Q: The target is a 2Fe-2S ferredoxin-type domain-containing protein from Burkholderiales. The site is mostly loops, mixing backbone groups, cysteines and small polar residues with tryptophans and charges. How does a helical minibinder grip such varied chemistry?

Target: MPVMSETFLVTLQPGGETFTAAADQTLLLAGLAASIKLPWSCRTGTCRSCISRLVQGRIEHRIPWPGLSAEEKADGFILPCVAEARSDVTIICGA

Starting binder: NALREFHRRVRKDTRLTLRNIRRQIRVILRKKGISRRARREIREMVRSQLRNLLISIRIDFIELLQQL

Modelled complex:
């Protein structure tokens, strides 16, 4: 049976805390499961309470229209409540 | 209490979502002007944001009922 999920390391700046996230797990869920305090409210990608900045690595948002403009996505802004890692990542919460 | 927290979250999420919708409309129009393509993009964005908000409210409501 093939392994369908890969696990990645997520590093938070500036504090340096880390946790792991499966490729099919949102960054918010993974962080909360690891008892990391992350900002959130709606959990569905619209209120932007979780907004963070991707410093290094790759993610995909699991919904087609996250509450980010195209410019914000190009500038590295992400919504961890609907974002899944595609590599090891480093993010800044609350950016 | 649970009811007060439910109302607080719904109000916050609604306010922030509407602010974001207005912001995205301004961005789209600034970049593309008033055009058929811009109007289509705005409609799809608004529909998606409101759908996501309603899903969030439903989740909050179900959680409230489980606390009662």
């Amino acid at each position: 049976m093939p392994v369908m999920s890969e696990t990645f390391l997520v590093t938070l700046q500036p504090g340096g805390e880390t946790f792991t996230a499966a490729a099919d797990q949102t960054l918010l869920l993974a962080g909360l499961a690891a008892s990391i305090k992350l900002p959130w409210s709606c959990r569905t990608g619209t209120c932007r309470s979780c907004i963070s900045r991707l410093v290094q690595g790759r993610i995909e948002h699991r919904i087609p229209w996250p509450g980010l403009s195209a410019e914000e996505k190009a500038d590295g802004f992400i919504l961890p409540c609907v974002a899944e890692a595609r590599s090891d990542v480093t993010i800044i919460c609350g950016a | 209490n649970a009811l007060r927290e439910f109302h607080r979250r719904v109000r916050k999420d609604t306010r922030l979502t509407l602010r974001n919708i207005r912001r995205q409309i301004r961005v789209i129009l600034r970049k593309k002007g008033i055009s058929r393509r811009a109007r289509r993009e705005i409609r799809e964005m608004v529909r998606s944001q409101l759908r996501n908000l309603l899903i969030s409210i439903r989740i909050d409501f179900i959680e409230l009922l489980q606390q009662l």

A: It lays two helices against the loops. All binding effects discussed here, and the structures behind them, are computed, not measured. Each variant is made from the best binder so far, the incumbent, and compared with it.

Q: What happens with R9A in helix 1 and L53R in helix 2?

A: The variant is expected to be a much weaker binder, with no reliable placement. R9 rests against target W40, while L53 grazes target T44 and T46. Losing the tryptophan contact or crowding the threonines with a charge could each be responsible.

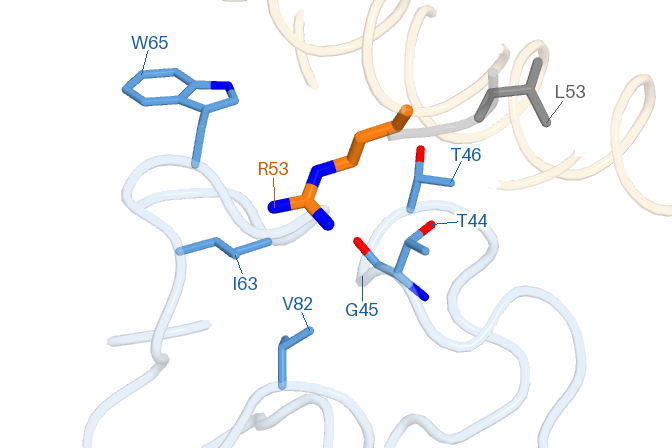
L53R overlaid on the earlier pose near target T44 and T46, with the old side chain gray, the new orange and target residues blue. Here and below, any dashes link polar atoms that lie close in one sampled model; some don't hold up in repeat predictions, and the text doesn't count them.

Q: And N20Q, in helix 1?

A: A much weaker binder is expected. N20 lies against target R48, and with glutamine the docking becomes uncertain. The amide is retained, so its extra reach may be the problem.

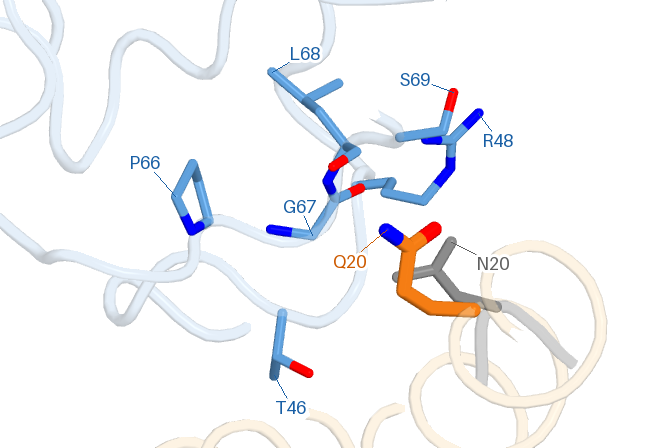
N20Q overlaid on the earlier pose near target R48 and G67.

Q: What about E41Y with S48W, both in helix 2?

A: This is expected to be a much stronger binder, and it becomes the incumbent. E41 has no steady partner, whereas Y41 meets target W65. S48 already touches that tryptophan, but W48 also covers target P64. Broad aromatic faces plausibly suit these rings, though this variant cannot divide the credit. Binder R9 and N52 also gain hydrogen bonds to the target backbone, at S41 and W65 respectively.

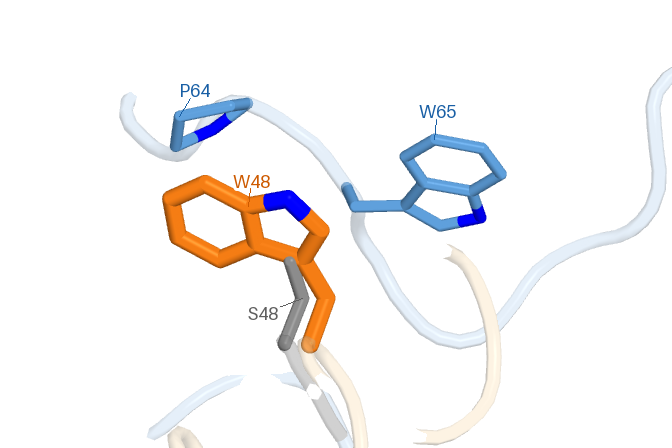
S48W beside target P64 and W65.

Q: What does I55R do, further along helix 2?

A: It is expected to give a stronger binder and is carried forward with Y41 and W48. Both side chains lean on target T44, and binder K12 loses its packing against target S41, so the contacts leave the gain unexplained.

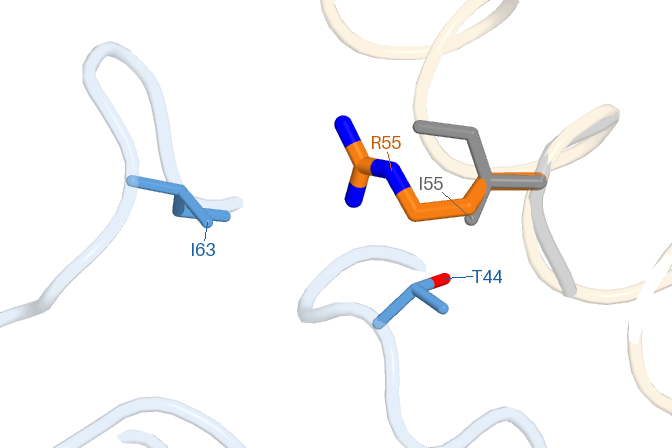
I55R beside target T44 and I63.

Q: How does D60P fare in the same helix?

A: It is expected to be a much weaker binder. D60 forms a salt bridge with target R43, while the variant has no dependable pose. Proline removes the charge and lacks the backbone hydrogen a helix needs, either of which could matter.

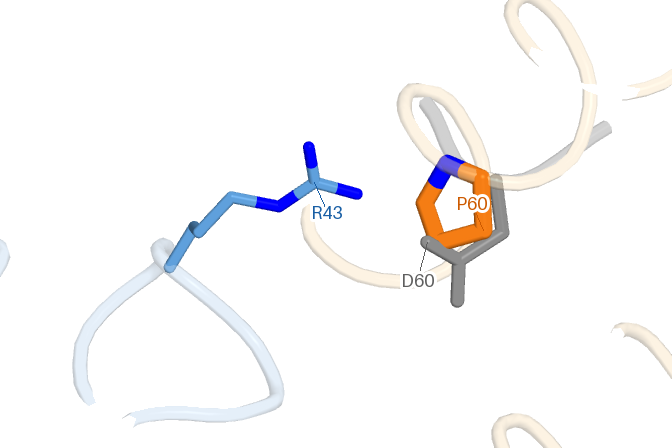
D60P overlaid on the earlier pose near target R43.

Q: And N20T, back in helix 1?

A: Expect a much weaker binder. In the incumbent, N20 touches target R48 and hydrogen-bonds to the backbone of target G67. With threonine, no convincing complex emerges. Since both longer glutamine and branched threonine fare poorly, an amide at asparagine's reach seems to fit here.

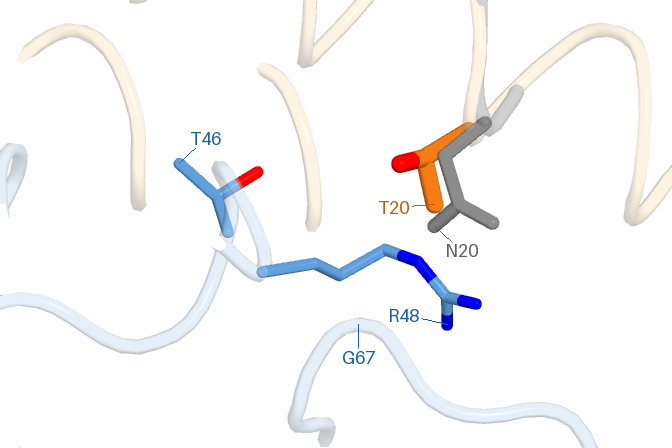
N20T overlaid on the earlier pose near target T46, R48 and G67.

Q: What if helix 2 takes M45W and N52T together?

A: That variant is expected to be a much weaker binder. W45 keeps methionine's contact with target W65, reaches target G67 and hydrogen-bonds to the backbone of target P66. T52 keeps its backbone bond to target T44 but lacks asparagine's bond to the backbone of target W65. Binder E44 also leaves that tryptophan, while binder K12 regains target S41. The lost bond may outweigh the additions, but neither mutation is isolated.

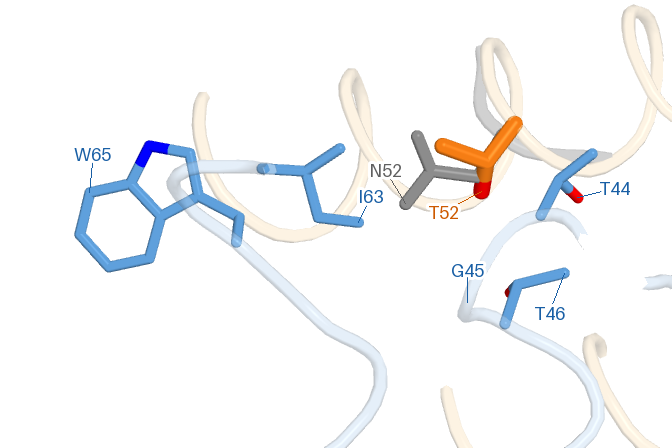
N52T beside target T44, T46 and W65.

Q: What about N52Y alone?

A: A much weaker binder is the expectation. N52 sits among target T44, T46 and W65, and the tyrosine variant cannot be placed with confidence. Its ring is probably too large to stand in for the amide.

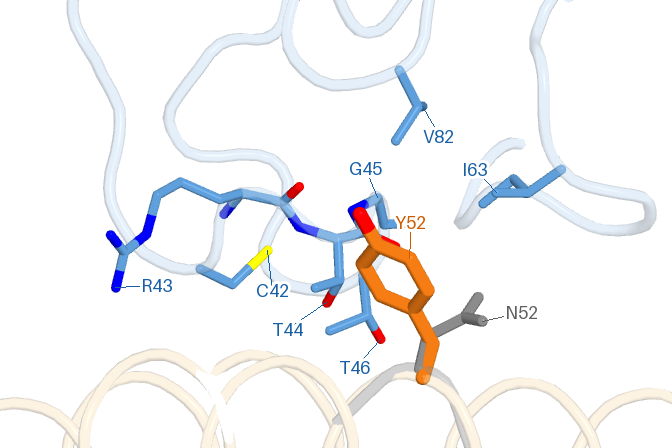
N52Y overlaid on the earlier pose near target T44, G45 and T46.

Q: And Q49H, a helical turn away?

A: This is expected to be a much weaker binder, and its pose is uncertain. Q49 hydrogen-bonds to target T46 through both backbone and side chain, and also to the backbone of target W65. Histidine can form hydrogen bonds, but its rigid ring may not bridge the same partners.

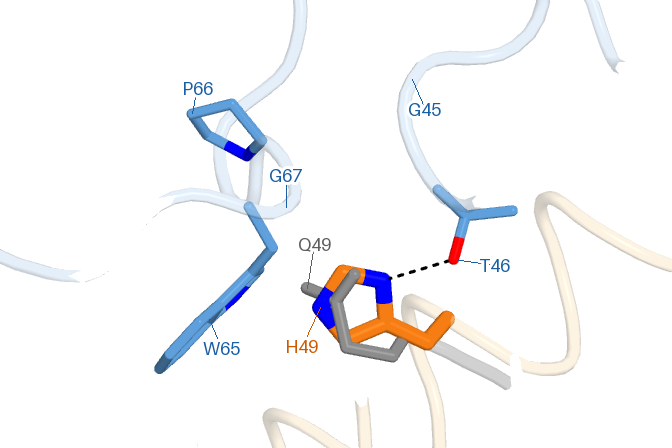
Q49H beside target T46 and W65.

Q: How does N52L compare with the incumbent?

A: It is expected to be a much weaker binder. L52 keeps the backbone bond to target T44 and nestles against target T44, T46 and I63, but cannot hydrogen-bond to the backbone of target W65. Leucine is close to asparagine in size, which suggests that polarity matters more here than added packing.

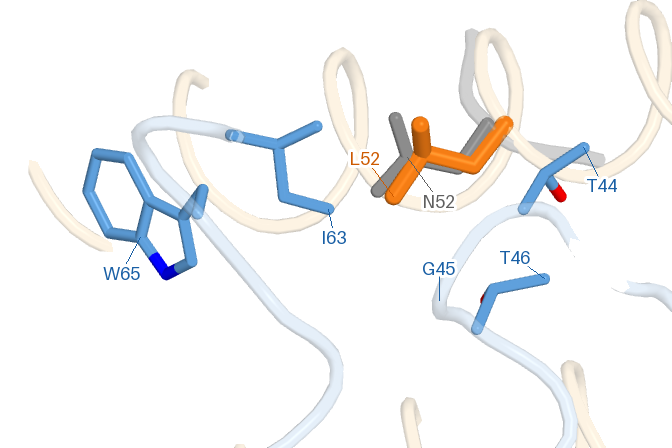
N52L beside target T44, T46, I63 and W65.

Q: What comes of Y41R, early in helix 2?

A: The expected result is a much weaker binder. Arginine still touches target W65, and binder K31 and N52 gain contact with target E71 and T44 respectively. However, binder R9 leaves target W40, binder Q24 leaves target S69, and N52 loses its bond to the target W65 backbone. Tyrosine may help seat the whole binder.

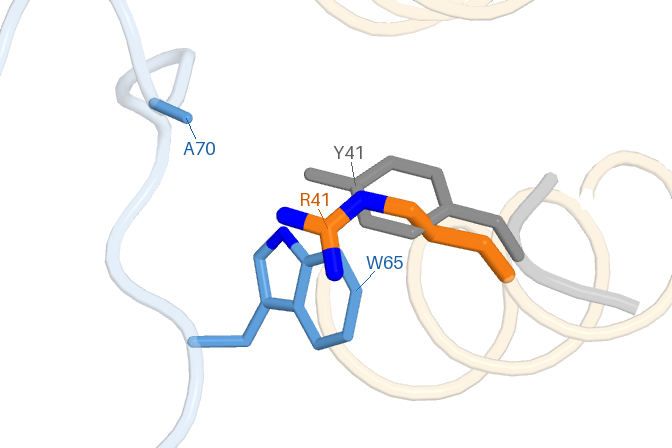
Y41R beside target W65 and A70.

Q: And W48S, which restores the starting serine?

A: It is expected to be a much weaker binder. W48 covers target P64 and W65, and without it the placement is unreliable. This isolates the tryptophan's value within the incumbent, probably because serine is too small to cover those rings.

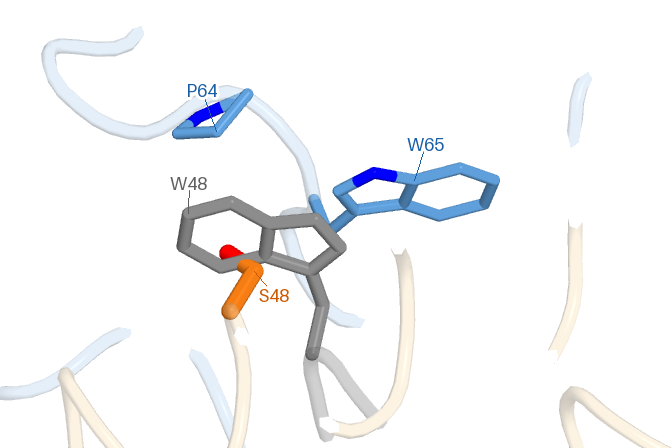
W48S beside target P64 and W65.

Q: What about Q24N in helix 1 with Q49T in helix 2?

A: Together they are expected to make a much weaker binder. N24 loses glutamine's contact with target S69. T49 touches target T46 but gives up the hydrogen bonds to it and to target W65. Binder N20 swaps backbone partners from target G67 to T46, binder D13 leaves target C47, and binder N52 loses its bond to target W65. Shorter side chains seem to unsettle the network, though their separate effects are unknown.

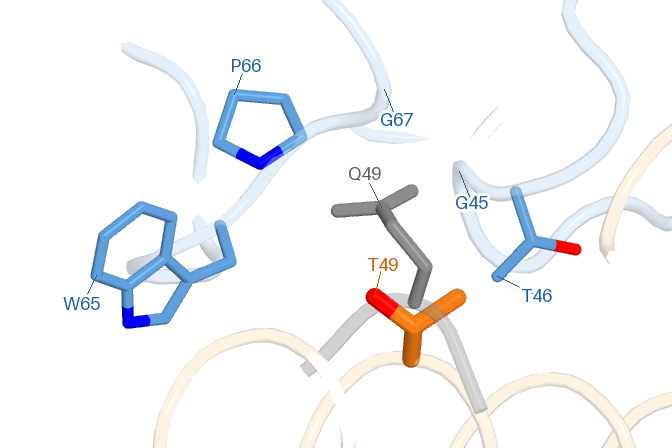
Q49T beside target T46, W65 and G67.

Q: What does K12E, a charge reversal in helix 1, do?

A: A much weaker binder is expected. K12 only brushes target S41 and S49, and E12 has no consistent contact. So small a contact change does not explain the size of the drop.

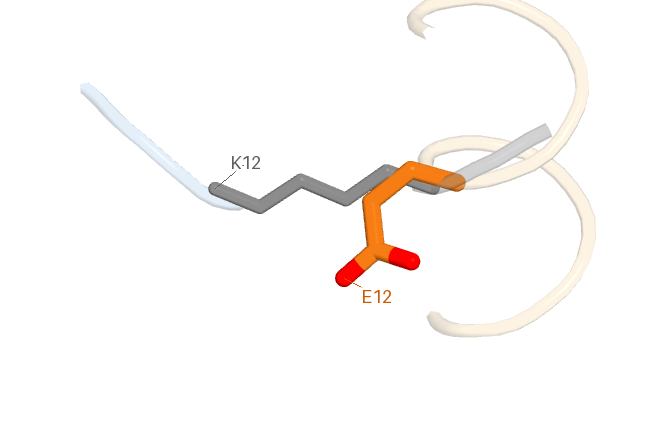
K12E with the old binder overlaid on the new pose and no target residue near enough to draw.

Q: And S56N, in helix 2?

A: That is expected to be a much weaker binder, without a trustworthy pose. S56 hydrogen-bonds to the backbone of target C42 and fits against target C42 and T44. There may be no room for a larger polar group.

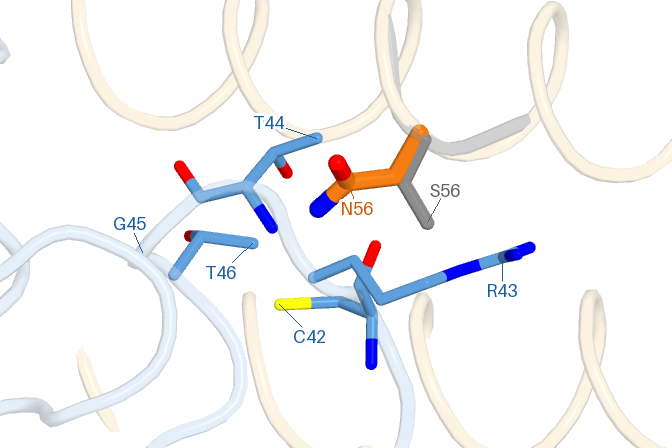
S56N overlaid on the earlier pose near target C42 and T44.

Q: How about S56P?

A: It too is expected to be a much weaker binder, with uncertain docking. Proline lacks the hydroxyl that serine offers target C42, and it may also distort the helix.

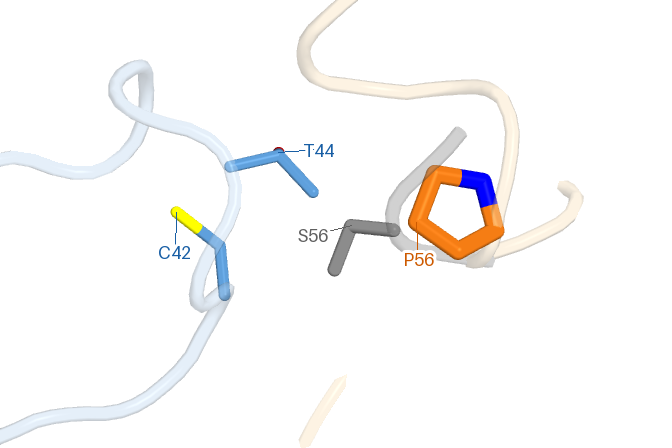
S56P overlaid on the earlier pose near target C42 and T44.

Q: What happens with K12H in helix 1?

A: The variant is expected to be a much weaker binder, although H12 replaces lysine's glancing contacts with a hydrogen bond to target S41. The contacts do not account for this. Glutamate and mostly neutral histidine both give up a positive charge, a possible common cause.

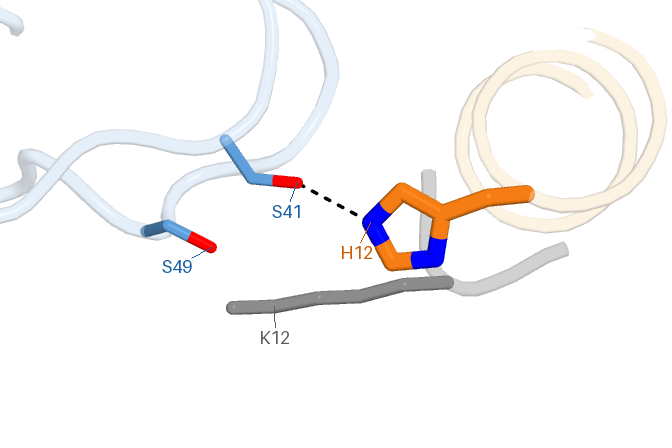
K12H beside target S41 and S49.

Q: Which design is best overall?

A: The one carrying E41Y, S48W and I55R. It is expected to be a much stronger binder than the start, and its interface is predicted with confidence.

Final binder: NALREFHRRVRKDTRLTLRNIRRQIRVILRKKGISRRARRYIREMVRWQLRNLLRSIRIDFIELLQQL

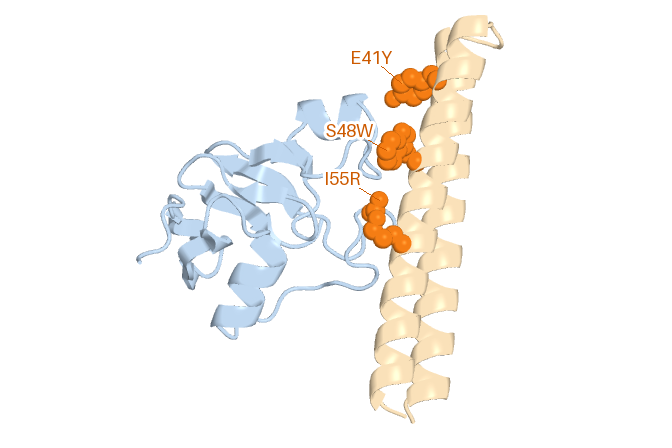
The final complex, with the target pale blue, the binder pale orange and the side chains from E41Y, S48W and I55R as orange spheres.

Q: What does this target want from a binder?

A: The predictions favor aromatics at binder positions 41 and 48 against target W65, with W48 also covering target P64, and arginine over isoleucine at 55. They favor polar side chains of just the reach needed to bond with the loop backbone: asparagine at 20 and 52, glutamine at 49 and serine at 56. Around these, binder D60 and E63 pair with target R43, and binder R23 and K31 with target E72 and E71, though among these salt bridges only position 60 is varied. Lysine is preferred at 12, for unclear reasons. The predictions disfavor proline in helix 2, resizing the polar residues, and trading their hydrogen bonds for extra packing.